# Fitting a helical minibinder to a DUF3293 protein

A tryptophan on a surface loop was the landmark of this site. Near it lay a loop carrying neighboring arginines and a helical stretch that mixed hydrophobic and charged side chains. The target was a DUF3293 domain-containing protein from Alcaligenaceae, and the binder was a helical protein of 70 residues.

Target sequence: MSSCCAPHCCSCHEPLPRRLMRVSAMIDARLLQAYRETDYVVIPGMASGVDGRFTLRIGVASPLLANLYRRHNAVCAAFVTAFNPHSRRVTAACNQAAQARLRAWMRRRGYTCLEGVGRHPSGAWPGEPSLLVLAMPRAVAQQVARDYGQNAIVWCDRDAVPRLVFADEA

Starting binder: SDDITDEELDRLVERLMEKYGGPHMYIFIWAVYALIKEFMEMARNTDDPEDREELRQIIRELAQMLRALE

The two are predicted to dock like this:
Amino acid sequence: MSSCCAPHCCSCHEPLPRRLMRVSAMIDARLLQAYRETDYVVIPGMASGVDGRFTLRIGVASPLLANLYRRHNAVCAAFVTAFNPHSRRVTAACNQAAQARLRAWMRRRGYTCLEGVGRHPSGAWPGEPSLLVLAMPRAVAQQVARDYGQNAIVWCDRDAVPRLVFADEA
Amino acid sequence: SDDITDEELDRLVERLMEKYGGPHMYIFIWAVYALIKEFMEMARNTDDPEDREELRQIIRELAQMLRALE
């Protein structure tokens, strides 16, 4: 059973829920680190006016994204995907079809889209084709995530700092 | 005992990576895997039997989180 000694509240015991909460806090800290380690790679085409690919990172301002904002008169951006809905792997054909539908939807709405990929630099998991969508409001990006069975998106406000946003977050 | 070995952990994570997709789930599995590996190394390097058993208990709890995803 818990004791006063460690990782110590002031009481003479530590209930089982507190031990589980400490494990949860360790997981939360590690998750934050893992999100900050994820590369959200943007692959600008020649039509975008931005040379070469660049990487967005959670919590890190992107001067190259800010340049894209200026070139396209945008104040925000979303990094979204249609791959692997509901967090389950599906066939490559299904994923490619869903991503094509997402691109078409974006083009019909007049959004500027750049190809991207979400990946871990170590190769810990497969990269996931994505789109960087300029000028997409946060609520619209969240609805797209819900429509395509995605738990979260990466959204960047005027400050060009990428943030993880859950689809159902208020 | 129910203590997971390095080999069992690697196979479990491989199975989960085949079942799940998308950055959020990949990041969660990877984060828990990395934490388990870190605590396993600490347990191997800890001389105090009470500290080692506490580390093993934490490892069991983390491994169960992964097993619950199977």

Every structure here was computed, and every verdict on binding came from a prediction of the interface, with nothing measured. Each round made substitutions in the baseline, the best design up to that point, and was compared with it.

## The tryptophan, the arginine loop and their surroundings

Round 1 combined E18K and Y26L. Binder E18, in helix 1, only grazed target R89, while Y26, in helix 2, rested against the landmark W125 and its neighbor P126. Predicted binding was about the same, and the baseline stayed. K18 remained peripheral, and L26 kept W125 but lost P126, suggesting that this contact did not require an aromatic ring.

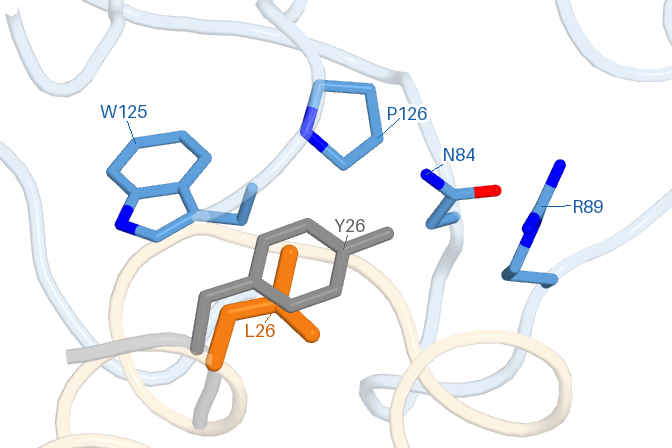
Y26L beside target R89, W125 and P126, with the old side chain in gray, the new one in orange and target residues in blue. Here and below, any dashes link polar atoms that lie close in one sampled model; some don't hold up in repeat predictions, and the text doesn't count them.

Round 2 tried E18D and K19T. Besides E18's glancing contact, this involved binder K19, which sat near the like charge of target R88 and made a backbone hydrogen bond with R89. The variant was expected to bind much like the baseline and was set aside. D18 still only brushed R89, and T19 leaned on R88 with the backbone bond intact. Removing the apparent repulsion brought no evident benefit.

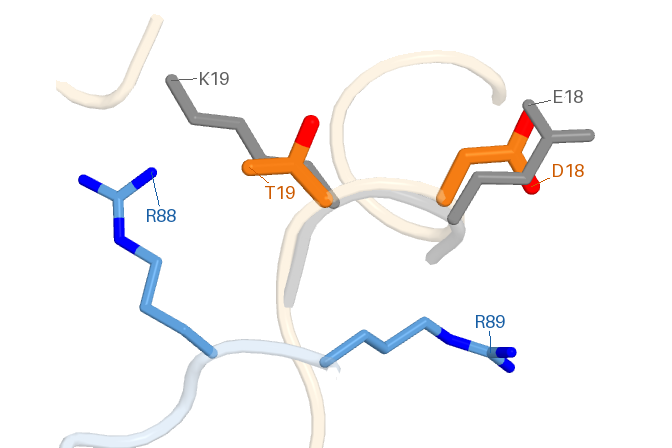
K19T and E18D near target R88 and R89.

In round 3, F39N replaced a helix 2 ring lying against target M26, and I58S replaced a helix 3 residue that skimmed the same methionine. The pair left predicted binding essentially unchanged and was not kept. N39 hardly reached M26 and S58 had no lasting partner, so these hydrophobic contacts probably contributed little.

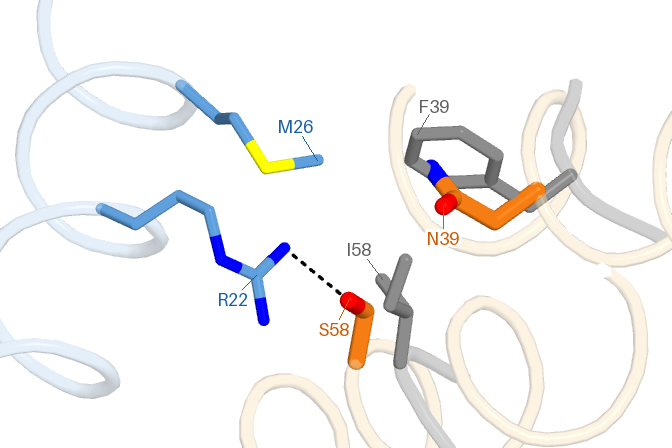
I58S and F39N with target R22 and M26.

Round 4 paired K19M, at the lysine beside target R88, with F28I, at a helix 2 ring touching target L31. Again no real change in binding was predicted, and the baseline held. M19 preserved the backbone bond to R89, which needs no particular side chain, and I28 took over the contact with L31.

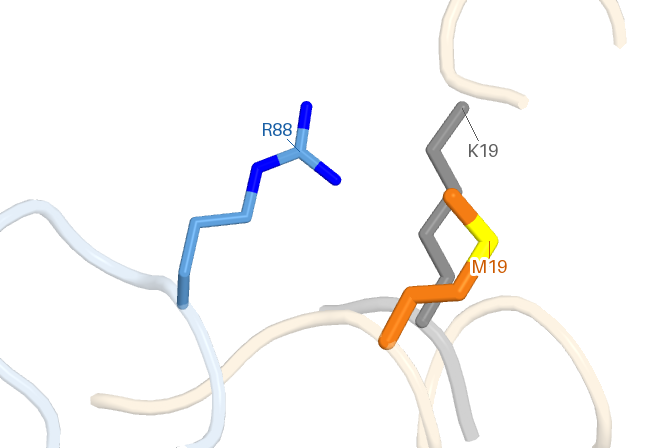
K19M next to target R88.

Round 5 introduced G21H and P23Y. Binder G21, in the loop before helix 2, bonded through its backbone to target S87, and P23, at the start of that helix, lay against E128. The design was predicted to bind about equally well and was not adopted. H21 reached target N84, R88 and R89, and Y23 reached Y40, but binder M17 and K19 lost their backbone bonds to R89. Gains and losses may have canceled.

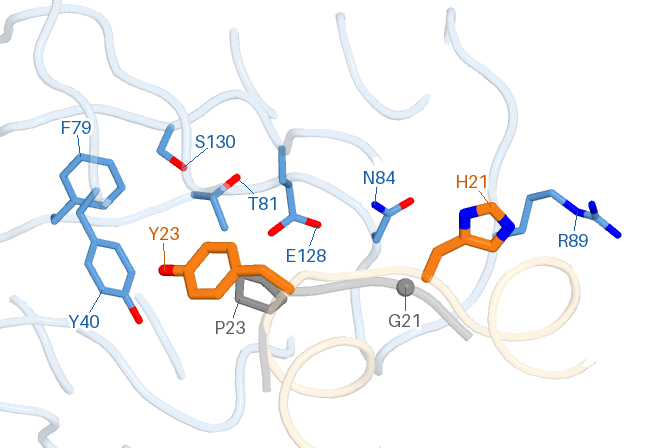
P23Y and G21H among target Y40, N84, R89 and E128.

Round 6 made E18W alone, at the glutamate on the fringe of target R89. Expected binding stayed level, as did the baseline. W18 did settle against R89, a pairing that suits an aromatic ring and an arginine, but this edge of the interface seemed indifferent to it.

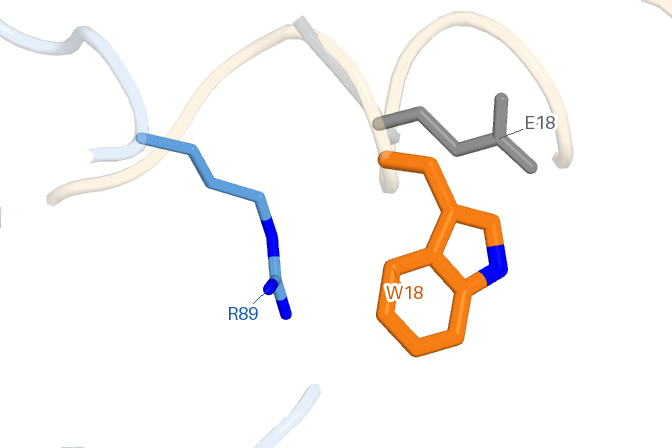
E18W alongside target R89.

## The face of helix 2

Round 7 brought I27V and A31L. Binder I27 sat against target A34, Y35 and W125, and binder A31 against target R30 and L31. This variant was predicted to bind worse and was dropped. It could not be placed reliably on the target, so any explanation was tentative: shrinking one side chain while enlarging the next along the face may have spoiled the fit between the helices.

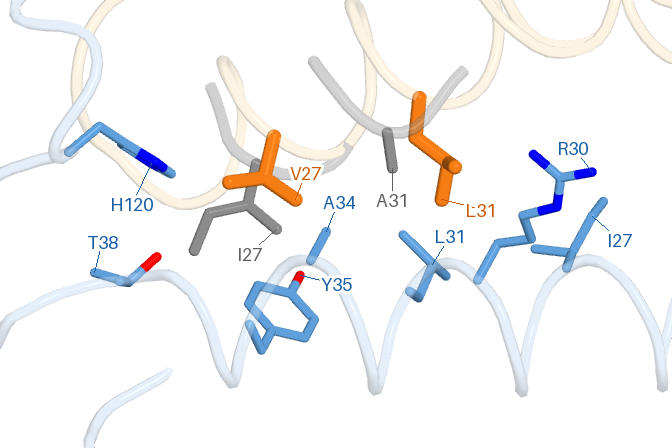
I27V and A31L with target R30, L31, A34 and Y35.

Round 8 changed the same isoleucine and alanine, with the same starting contacts, through I27L and A31V. The pair was predicted to boost binding and became the baseline. Binder L27 kept target A34 and Y35 and traded W125 for H120, while V31 retained target R30 and L31. A reshaped side chain at 27 and a modestly larger one at 31 plausibly fitted this largely nonpolar surface better, though neither could be credited alone.

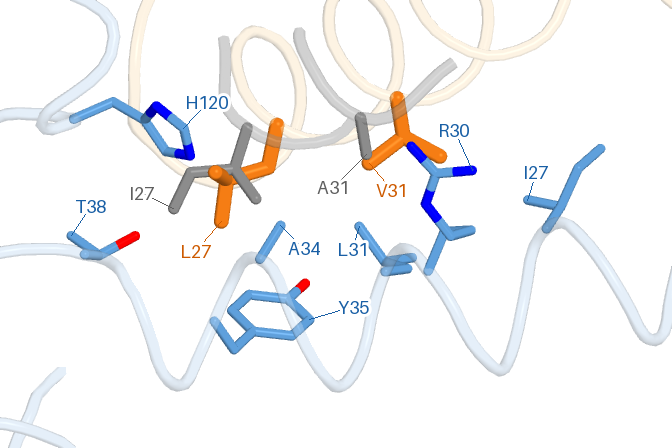
I27L and A31V facing target R30, L31, A34, Y35 and H120.

Round 9 tested Y26L and W30Y. Binder Y26 now hydrogen-bonded to target R89 as well as touching W125, and W30 lay against A124. Predicted binding was comparable, so neither was carried forward. L26 kept only W125, and Y30 had no consistent partner. Neither the hydrogen bond nor the A124 contact appeared essential.

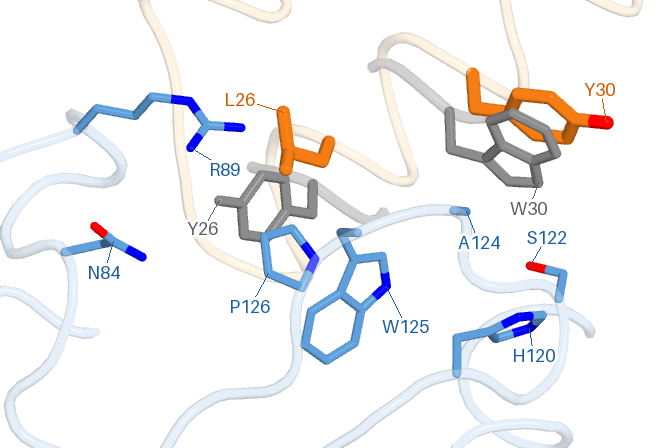
Y26L and W30Y near target R89, A124 and W125.

In round 10 came F39W, at the ring against target M26, and E54S, at a helix 3 glutamate with no persistent target contact. The variant was expected to be neither a stronger nor a weaker binder, and the baseline stood. W39 extended to target V23, and S54 just brushed R19. Position 39 had now accepted both a smaller and a larger residue, which suggested a permissive spot.

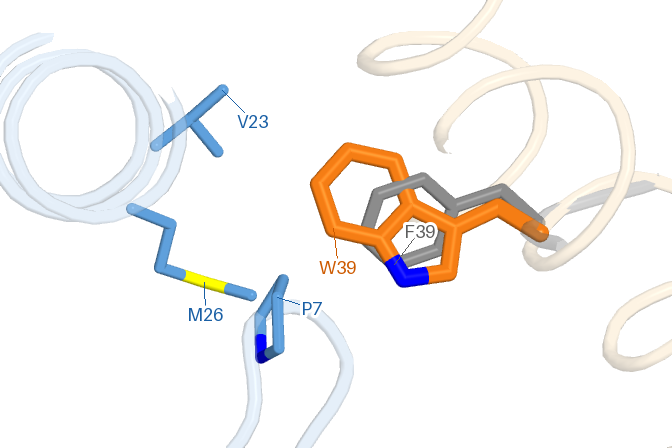
F39W with target V23 and M26, the old binder laid onto the new pose.

Round 11 combined G22D and V31R. Binder G22 made a backbone hydrogen bond to target E128, and V31 nestled against target R30 and L31. The design was predicted to bind more weakly and was discarded. D22 hydrogen-bonded to target S87 and R31 formed a salt bridge with E37, but binder H24 and L27 both lost their hold on target Y35. The new polar contacts may have come at the cost of the central fit.

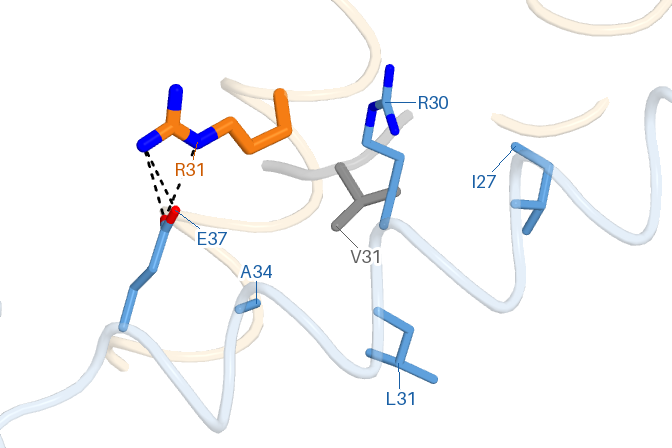
V31R among target R30, L31, A34 and E37.

Round 12 paired V31R with Y20P, replacing the same valine and a loop tyrosine that leaned on target R88. Predicted binding was far worse, and the baseline remained. No trustworthy binding arrangement emerged. A long, positive side chain probably suited the snug space beside target R30 poorly, and proline could have distorted the binder's loop, but their effects were not separated.

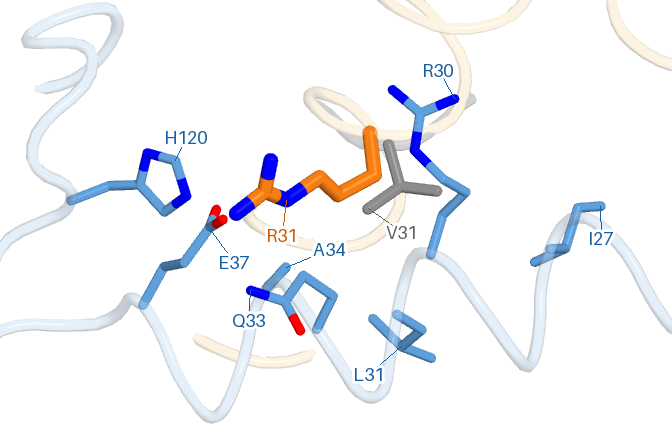
V31R near target R30, L31 and E37, the variant laid onto the earlier design's pose.

Round 13 made W30F and V32N. Binder W30 touched target A124, while V32 only skimmed target I27. These substitutions were predicted to diminish binding and were rejected. F30 and N32 kept much the same contacts, so the interface did not explain the result. Asparagine is a poor helix former and might have unsettled the binder itself.

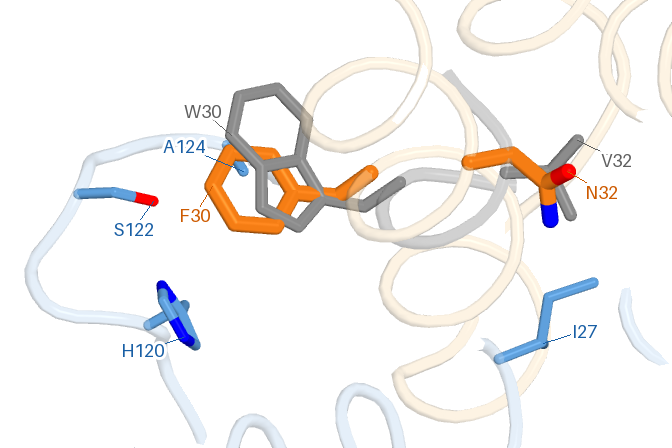
W30F and V32N with target I27, H120 and A124.

## Helix 3 and the turn into helix 2

Round 14 joined Y26F with I58D. Binder Y26 hydrogen-bonded to target R89 and touched W125, and I58 now lay against target L20 and V23. The variant was expected to be a stronger binder and became the baseline. F26 gave up the hydrogen bond but kept W125. D58 formed salt bridges with target R19 and R22, despite the nearby negative E14, and binder E54 also engaged R19. Matching acids to this arginine patch was a likely reason, though Y26F may have contributed.

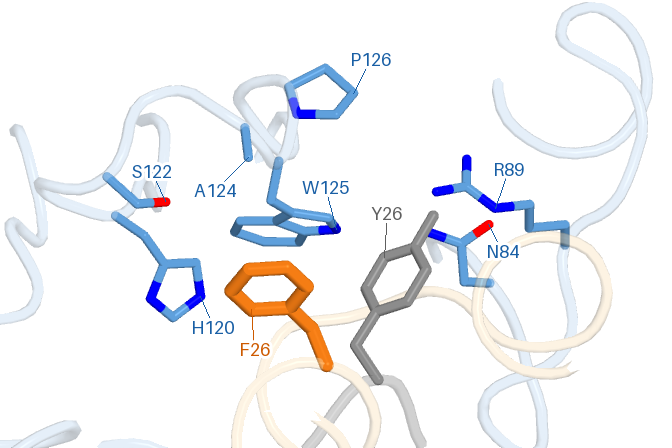
Y26F beside target R89, H120, A124 and W125.

Round 15 tried E54Y and D58W. Binder E54 had a salt bridge with target R19, and D58 with both R19 and R22. The design was predicted to bind worse, leaving the baseline in place. Y54 made only glancing contacts, while W58 lay against target P17, V23 and M26. Aromatic bulk apparently could not replace the lost charge pairing.

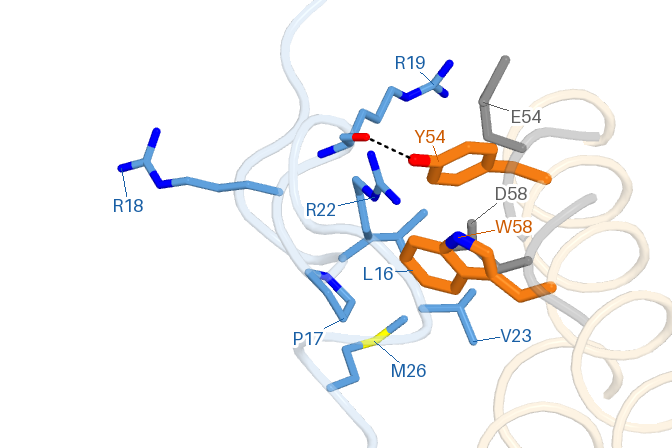
D58W and E54Y with target P17, R19, R22, V23 and M26.

Round 16 introduced G22Q and E50L. Binder G22 now grazed target N84 and E128, and E50, in helix 3, grazed C10 and S11. A weaker binder was expected from this pair, and it was not kept. Q22 hydrogen-bonded to the backbone of target N84, G149 and N151, while L50 found no stable partner. Those added bonds did not account for the decline. As in round 11, the turn may have needed glycine's conformational freedom, although a second substitution clouded both cases.

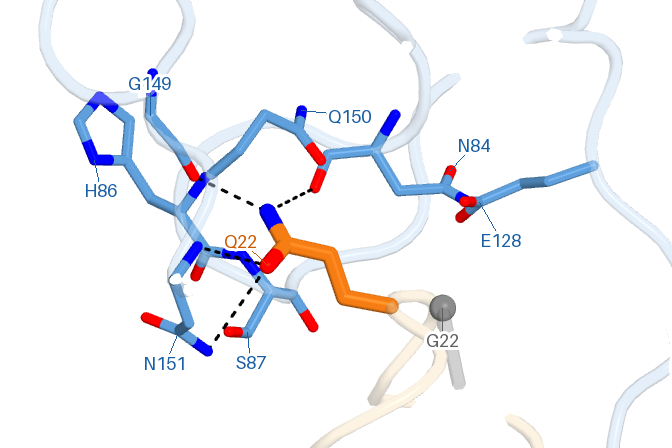
G22Q among target N84, S87, G149, Q150 and N151.

Round 17 made P23L alone, at a proline whose contact in this baseline was target W125. The variant was predicted to bind far more tightly and became the baseline. L23 kept W125 and added target Y35, T38 and Y40. Leucine probably filled an aromatic-lined pocket that proline was too short to occupy. Tyrosine had brought no predicted gain here in round 5, albeit with another substitution and an earlier baseline, so shape may have mattered as much as size.

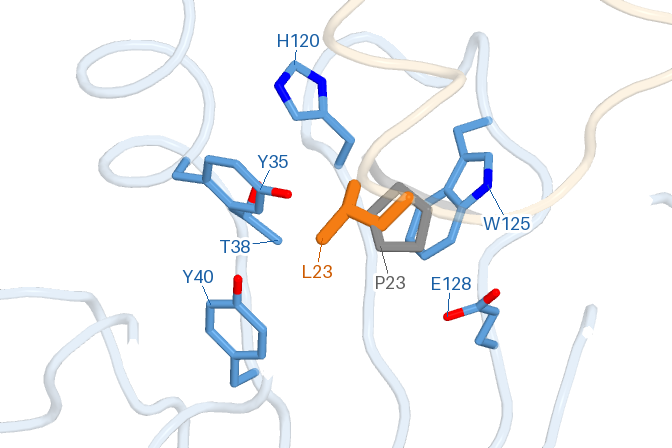
P23L surrounded by target Y35, T38, Y40 and W125.

Round 18 combined Y20E and F28A. Binder Y20 rested on target S87 and R88 with a backbone bond to R89, and F28 touched target I27. Binding was predicted to be worse, and the baseline was retained. E20 only skirted the arginine loop, with no salt bridge, and A28 scarcely reached target L31. Either loss of packing could have been responsible.

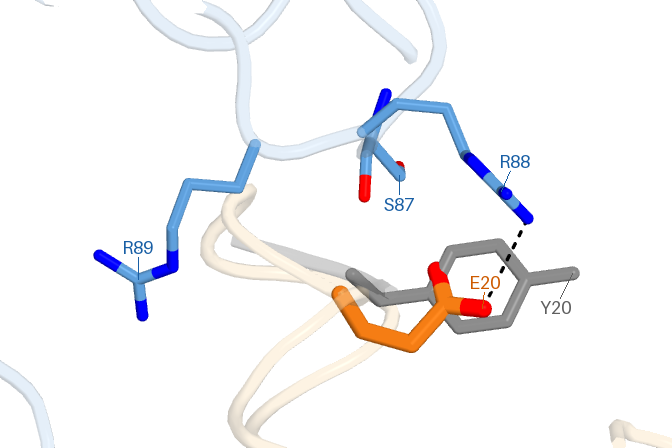
Y20E next to target S87, R88 and R89.

## The whole interface

The best design was the one from round 17, carrying P23L, Y26F, I27L, A31V and I58D. It was predicted to bind far better than the starting binder, with a confidently modelled interface.

Final binder: SDDITDEELDRLVERLMEKYGGLHMFLFIWVVYALIKEFMEMARNTDDPEDREELRQDIRELAQMLRALE

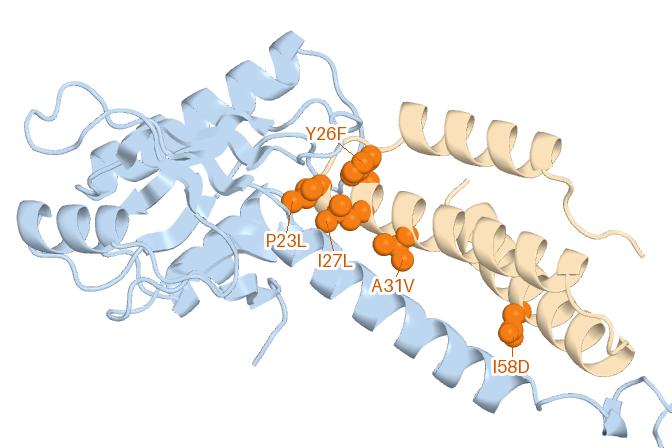
The final complex, with the target in pale blue, the binder in pale orange and side chains that differ from the start as orange spheres.

The predictions favored a hydrophobic face on binder helix 2. The clearest preference was leucine at 23, among target Y35, T38, Y40 and W125. Leucine at 27 and compact valine at 31 were favored as a pair, with a nonpolar residue at 26 against target W125. Binder H24 hydrogen-bonded to target Y35, though it was never varied. On helix 3, the predictions favored acids at 54 and 58, facing target R19 and R22.

The target's arginine loop was held largely through the binder's backbone, and the predictions supported keeping binder Y20 and G22 there. Binder positions 18, 19 and 39 were tolerant. The choices to avoid, all seen in paired substitutions, were leucine or arginine at 31, proline or glutamate at 20, polar side chains at 22, alanine at 28, asparagine at 32, and aromatics in place of the helix 3 acids.